Designing a small helical binder for bacterial guanylate kinase

Our target was a bacterial guanylate kinase, the enzyme that converts GMP to GDP. The site we looked at ran from an acidic loop, across a short strand, to the end of a helix.

The target sequence was: MKPMLIVISAPSGAGKSTLCDRLLQDYPEIVYSVSCTTREPRGDEEDGIDYHFLSRAAFDRLVADKAFLEHAEVHGNGYGTLEAPIREAVAEGLSVVMDIDVQGADQVRSQIEALPENDPLRAGFVDIFILPPSVEALRERLLARGEDAPAVIERRLRNAVDELAQADQYRFRVVNNDLDVAYRDLCGILETVGGVKGHDDPTRGPTGNGGGRP

We started from this 64-residue minibinder: MSKRERKMKKILNWIKVELFFMERKLERAKRNGLTDEDVEEFIKDFEKFYKKAIRLLIKYAKSQ

Predicted structure:
């Protein structure tokens, strides 16, 4: 499978984590991206495992040097994903999953689109949005968890609606109504874009395109 | 998925990436004419990796 930079976004409760976990289990060549942060490690967090934990000064220098594919400030701390480690992984034959929000995905897409067409990061770039079957289905999933107060659930739903408005910016959309079906659809997209290694048929193009609809 | 299972998956992801790059570095050294220094560097990299991996796996495999 050709190395890819895989950006996956979804509103909270759409099942993105479970789908990503299955990808990492089923595809040895797919790895998870590790982001940088300026916040201190919490509990049992480990440097290079959970995050690359940086000083504020080091993070700000990386911002000034344009070293991030995406970065943001969240509650007074920087978060970001470095380009160089991803570029190295892709150059060596790994595919990298970036599990990031719509703002981070927009930054990555913009930077990738500015690269030459033959750049490995552009040639292998795919962005995928995981949709719930409806906003009401998402509400039901959040309520069934029983983890949040009703006002918190309504705030999450408002945020999800805003995120859903960005789904058309992504090359592919996968509706997660049935987890096994959604996972097969996700794998089908990646195998098409990555050029699944069938016995010696490299000229076979992907059958899907950017208009993919359930 | 439990907190312990999620942490173990992150550790396994780190192990996969570290082993991949150590192998690639060694393969490049082999193509360029493997030296004693290349082998000693690999051993040092592997020992550092092994100690961290074992510590993490024992810590989180035994946690509640």
């Amino acid at each position: 499978m050709k190395p890819m930079l895989i950006v996956i976004s979804a509103p909270s409760g759409a099942g993105k984590s479970t789908l990503c976990d299955r990808l990492l289990q089923d595809y040895p060549e797919i790895v998870y991206s590790v982001s940088c942060t300026t916040r201190e490690p919490r509990g049992d967090e480990e440097d290079g495992i959970d995050y690359h934990f940086l000083s504020r000064a080091a993070f700000d220098r990386l911002v000034a040097d344009k070293a991030f594919l995406e970065h943001a400030e969240v509650h007074g701390n920087g978060y970001g994903t470095l380009e160089a480690p991803i570029r190295e992984a892709v150059a060596e034959g790994l595919s990298v999953v970036m599990d990031i929000d719509v703002q981070g995905a927009d930054q990555v897409r913009s930077q990738i689109e500015a690269l030459p067409e033959n750049d490995p990061l552009r040639a292998g770039f795919v962005d995928i949005f995981i949709l719930p079957p409806s906003v009401e289905a998402l509400r039901e999933r959040l309520l069934a968890r029983g983890e949040d107060a009703p006002a918190v659930i309504e705030r999450r739903l408002r945020n999800a609606v805003d995120e859903l408005a960005q789904a058309d910016q992504y090359r592919f959309r996968v509706v997660n109504n049935d987890l096994d079906v959604a996972y097969r659809d996700l794998c089908g997209i990646l195998e098409t874009v990555g050029g699944v290694k069938g016995h010696d048929d490299p000229t076979r193009g992907p059958t899907g395109n950017g208009g993919g609809r359930p | 998925m439990s907190k312990r299972e999620r942490k173990m998956k992150k550790i396994l992801n780190w192990i996969k990436v570290e082993l991949f790059f150590m192998e690639r570095k060694l393969e490049r050294a082999k193509r360029n004419g493997l030296t004693d220094e290349d082998v000693e560097e690999f051993i040092k990299d592997f020992e550092k990796f092994y100690k961290k991996a074992i510590r993490l796996l024992i810590k989180y495999a035994k946690s509640q």

On the target, the loop spanned D44 to D50, the strand comprised I30, V31 and Y32, and the helix ended at E92, just before G93 and L94. The binder laid its first helix along this surface, while its second reached the acidic loop. Every structure and every change in binding described here was computed, and none was measured in the lab. At each step, a script made substitutions in the best design so far, which I will call the template.

We began with F20S. F20, in the binder's first helix, had packed against the target's E92, G93 and L94. Our calculations indicated that F20S disfavored complex formation. Serine touched only E92, and the binder's R28 lost its salt bridge to that residue. The side chain was probably too small to cover this patch, and the starting design remained the template.

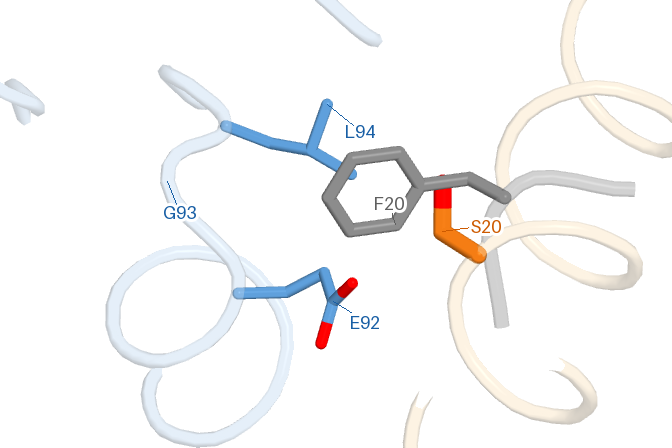
F20S beside target residues E92, G93 and L94, with the old side chain in gray, the new one in orange and the target's residues in blue. Only one of the repeated predictions is pictured each time, with dashes for its possible hydrogen bonds; the discussion ignores those that don't recur across predictions.

Next came M1L, at the binder's N-terminus, where methionine had rested on the target's D21. With this variant, the binder was predicted to bind about as before. Leucine only grazed D21, which suggested that this terminal contact contributed little. The template was unchanged.

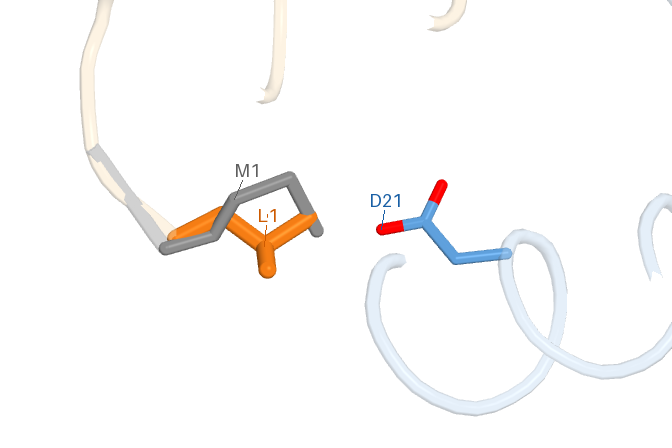
M1L beside the target's D21.

The third step was V17I/K52R. In the binder's first helix, V17 had packed on the target's V31, and in the second, K52 had hydrogen-bonded to the backbone of D47. The computed verdict for binding was improvement. I17 still lay on V31, while R52 kept the backbone bond, formed a salt bridge with E46 and packed against I49. Arginine's broad, charged tip plausibly suited the acidic loop, but isoleucine's extra carbon may also have helped, and we could not divide the credit. Both substitutions entered the template.

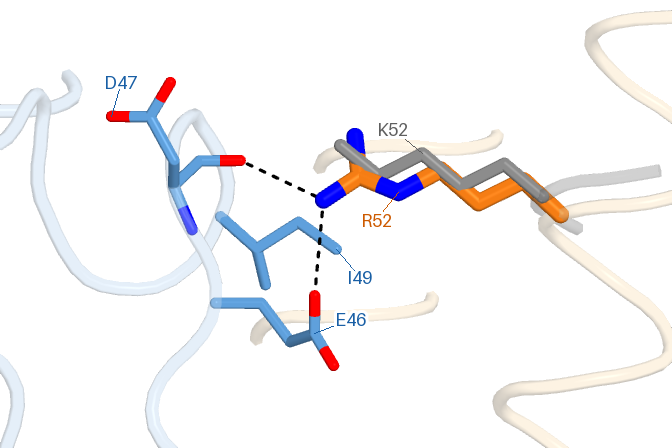
K52R beside target residues E46, D47 and I49.

Then we had F21V/R28H, both in the first helix. F21 had lain across the target's E88, A89, E92 and L94, and R28 had formed a salt bridge with E92. The model said that this pair greatly weakened the interface. V21 hardly reached E92, and H28 made no lasting contact. Losing a broad hydrophobic surface and a charge pair together probably loosened this end of the binder, though either loss might have dominated. We kept the template.

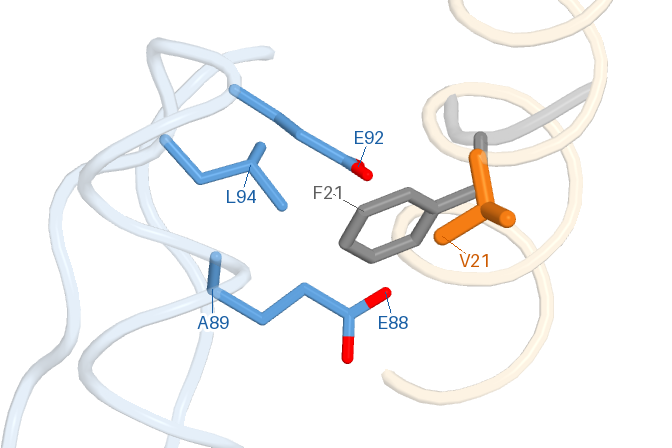
F21V beside target residues E88, A89, E92 and L94.

R24N/R52Q changed an arginine in each helix. R24 had packed on the target's E92 and bonded to its backbone, while R52 had engaged E46, D47 and I49. By our calculations, the pair disfavored complex formation. N24 hydrogen-bonded to both the backbone and side chain of E92, but Q52 had no stable partner. Disengagement from the loop was a plausible cause, although both substitutions removed positive charge facing an acidic surface. Neither was retained.

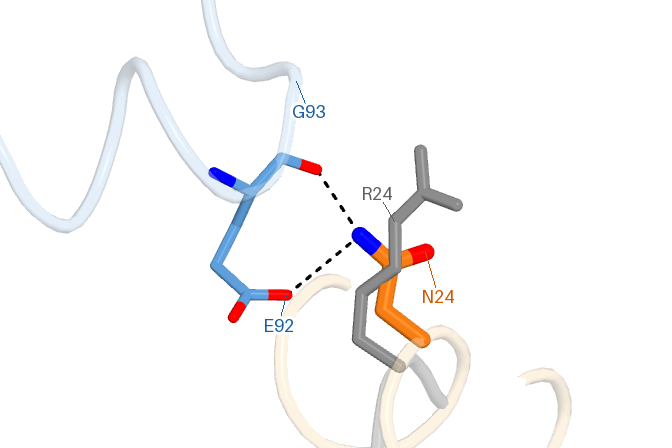
R24N beside target residues E92 and G93.

The next substitution was K16D. In the template, this first-helix lysine had hydrogen-bonded to the backbone of the target's L24, Y27 and I30, and packed against P28 and V31. With aspartate there, the binder was expected to bind far more loosely. D16 held no consistent contact. Lysine can extend an amino group to backbone carbonyl oxygens, whereas aspartate is short and has no such donor, which likely explained the loss. K16 stayed.

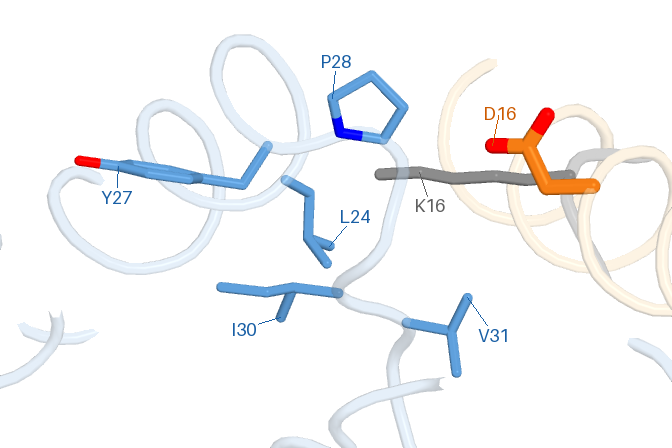
K16D beside target residues L24, Y27, P28, I30 and V31.

With F20H we returned to the phenylalanine that had covered the target's E92, G93 and L94. Here the predicted verdict was improvement. Histidine still packed on E92 and L94, and it added a hydrogen bond to the E92 backbone. Taken with the serine result, this suggested that the position needed a ring's bulk and benefited when that ring could also donate a hydrogen bond. F20H joined the template.

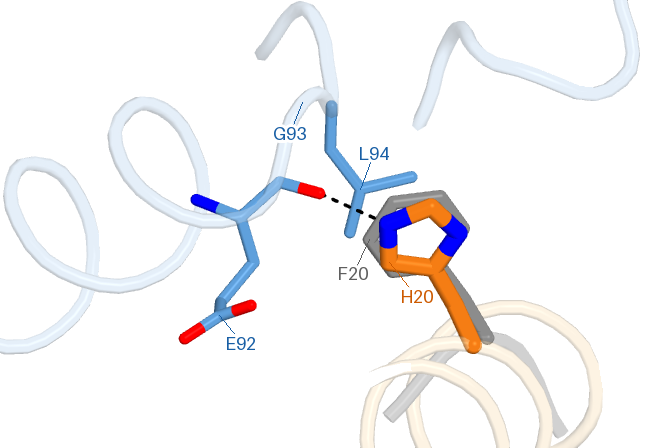
F20H beside target residues E92, G93 and L94.

Step eight was N13M. The binder's N13 had sat against Y32 in the target's strand and hydrogen-bonded to its backbone. According to the model, N13M weakened the interface severely. Methionine packed on L24 and V31 instead. The binder's K9 also lost its hold on D21, and K10 no longer packed on D50. The asparagine amide had apparently helped position the helix, and hydrophobic contact was no replacement. We kept N13.

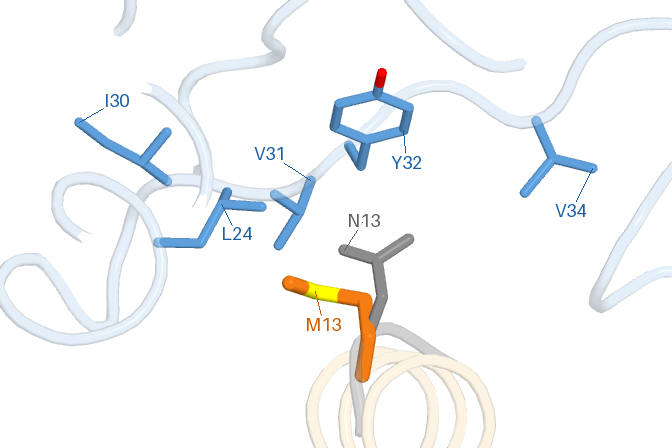
N13M beside target residues L24, I30, V31, Y32 and V34.

Next was R24K. In the current template, R24 had packed on the target's E92 and formed a salt bridge with it. Our calculations found R24K roughly neutral toward complex formation. Lysine kept the packing without the bridge, and the binder's F21 lost contact with L94. That particular bridge seemed dispensable, at least with a long, positive side chain still present. The template retained arginine.

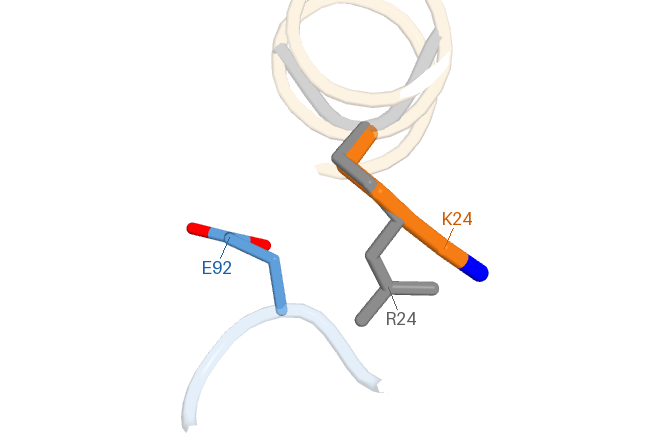
R24K beside the target's E92.

N13D/S63L followed. N13 had bonded to the target's Y32 backbone, while S63, near the end of the binder's second helix, had only brushed D44. This variant was predicted to bind much more loosely. L63 was just as peripheral, but D13 made no persistent contact. The binder also lost the K9 salt bridge to D21, K10 packing on D50 and K16 packing on P28. Aspartate resembles asparagine in shape but lacks its hydrogen-bond donor, so N13D was the likelier culprit, though it was not tested alone. We discarded the pair.

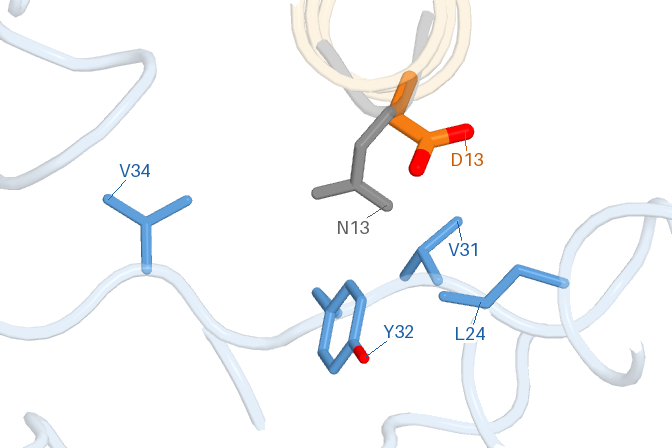
N13D beside target residues L24, V31, Y32 and V34.

Then came K10W/N13Y, about a turn apart on the first helix. K10 had packed and formed a salt bridge with the target's D50, and N13 had held Y32. The computed verdict was severe impairment. The model could not place this binder with confidence, so there were no new contacts to interpret. The large rings may have crowded the interface, and the amide at position 13 was again missing. The template stood.

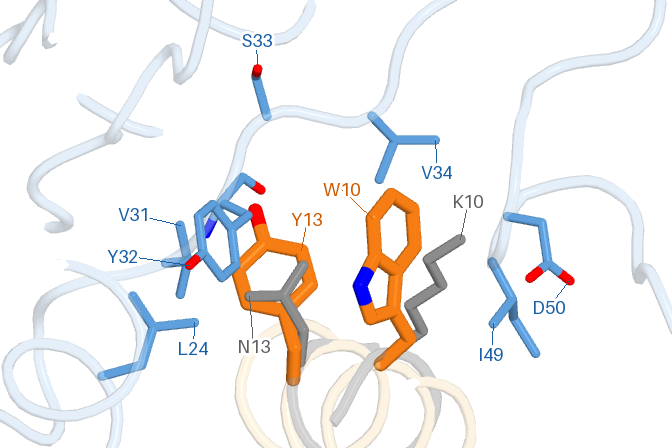
K10W/N13Y, laid onto the earlier design's pose, beside target residues including V31, Y32, I49 and D50.

K10Y/R24Y changed the binder residues that had formed salt bridges with the target's D50 and E92, respectively. The model said that this pair greatly weakened the interface, and again it offered no reliable pose. Lost positive charge or added bulk could have been responsible, but we had no contacts to settle the question. Neither tyrosine was carried forward.

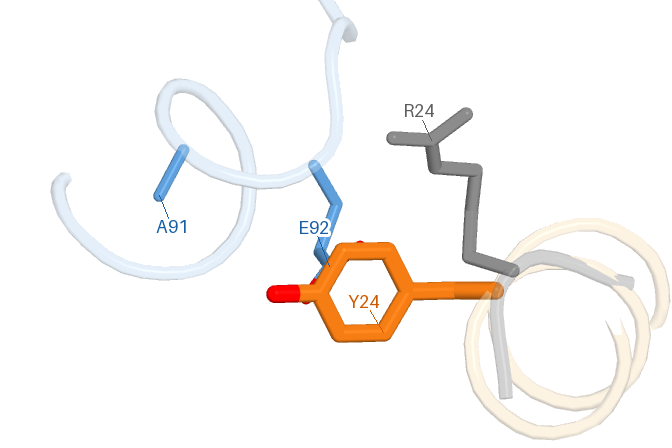
R24Y, laid onto the earlier design's pose, beside target residues A91 and E92.

We then turned to K7H. Near the start of the first helix, K7 had hydrogen-bonded to the target's D44 backbone and formed a salt bridge with D50. Our calculations indicated that K7H favored complex formation. Histidine kept the backbone bond, hydrogen-bonded to D50 and packed against D44, E45 and D50. Elsewhere, the binder's K10 and R52 gained packing on I49, and R24 bonded to the E92 backbone, although K10 lost its bridge to D50. A compact, polar ring apparently fitted this loop well enough to outweigh the lost charge pairs. K7H entered the template.

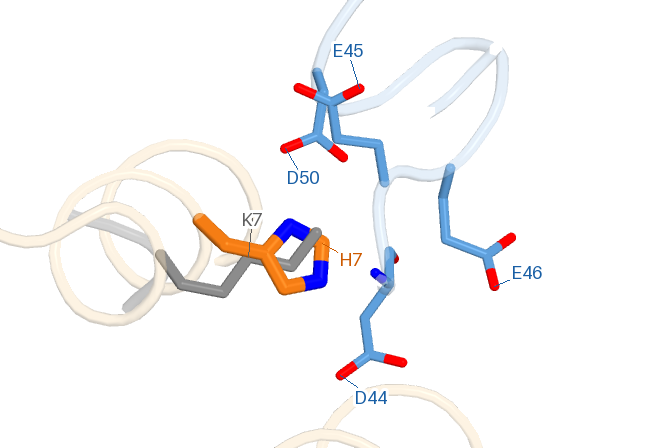
K7H beside target residues D44, E45, E46 and D50.

Next came L56R, in the second helix, where leucine had packed on the target's E46 and I49. With L56R, the binder was predicted to bind more loosely. R56 kept that packing and added a salt bridge to E46, but the binder's R52 lost its interactions with E46, D47 and I49. The neighboring arginines probably competed for the same part of the loop. We kept leucine.

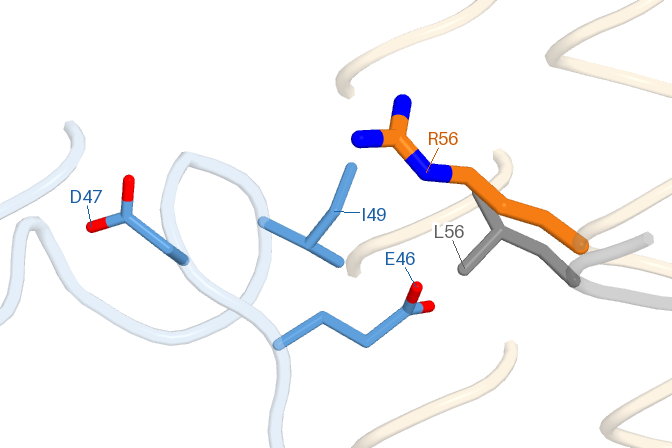
L56R beside target residues E46, D47 and I49.

Step fifteen was K10T. By now, the binder's K10 was packing on the target's I49 and D50 without a salt bridge. The predicted verdict was impairment. Threonine kept both contacts and even hydrogen-bonded to D50, while the binder's K16 gained packing on L24, so the contacts did not explain the result. Perhaps lysine's charge still mattered near the acidic loop, or the branched threonine suited the helix less well. The template was unchanged.

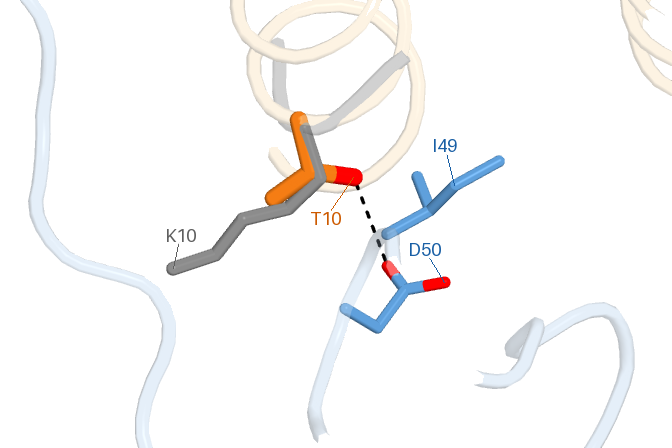
K10T beside target residues I49 and D50.

That left K7H/V17I/F20H/K52R as the best design. Its modelled interface was confident, and its predicted binding was far better than that of the starting design.

Its sequence was: MSKRERHMKKILNWIKIELHFMERKLERAKRNGLTDEDVEEFIKDFEKFYKRAIRLLIKYAKSQ

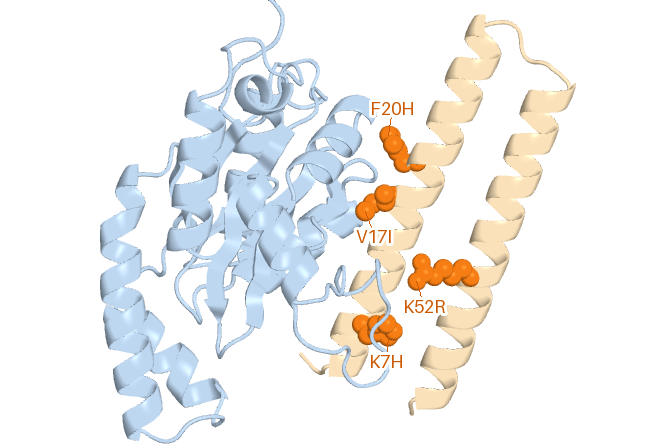
The final complex, with the target in pale blue, the binder in pale orange and the side chains changed from the start as orange spheres.

So what did this target want from a binder? In the middle of the site, the predictions favored side chains able to hydrogen-bond to exposed target backbone: an amide at binder position 13 for Y32, and a long lysine at 16 for L24, Y27 and I30. Around the target's E92, they favored histidine at 20, arginine or lysine at 24, and keeping F21 and R28, which were tested only together. At the acidic loop, they favored histidine at 7, lysine at 10 and leucine at 56. Arginine at 52 was favored in combination with isoleucine at 17, which lay on the target's V31.

The predictions argued against replacing N13, making position 16 acidic, shrinking the side chains around E92, combining large aromatics at 10 and 13 or at 10 and 24, and crowding R52 with another arginine. Even on this acidic surface, they favored polar groups that fitted their surroundings over simply adding salt bridges.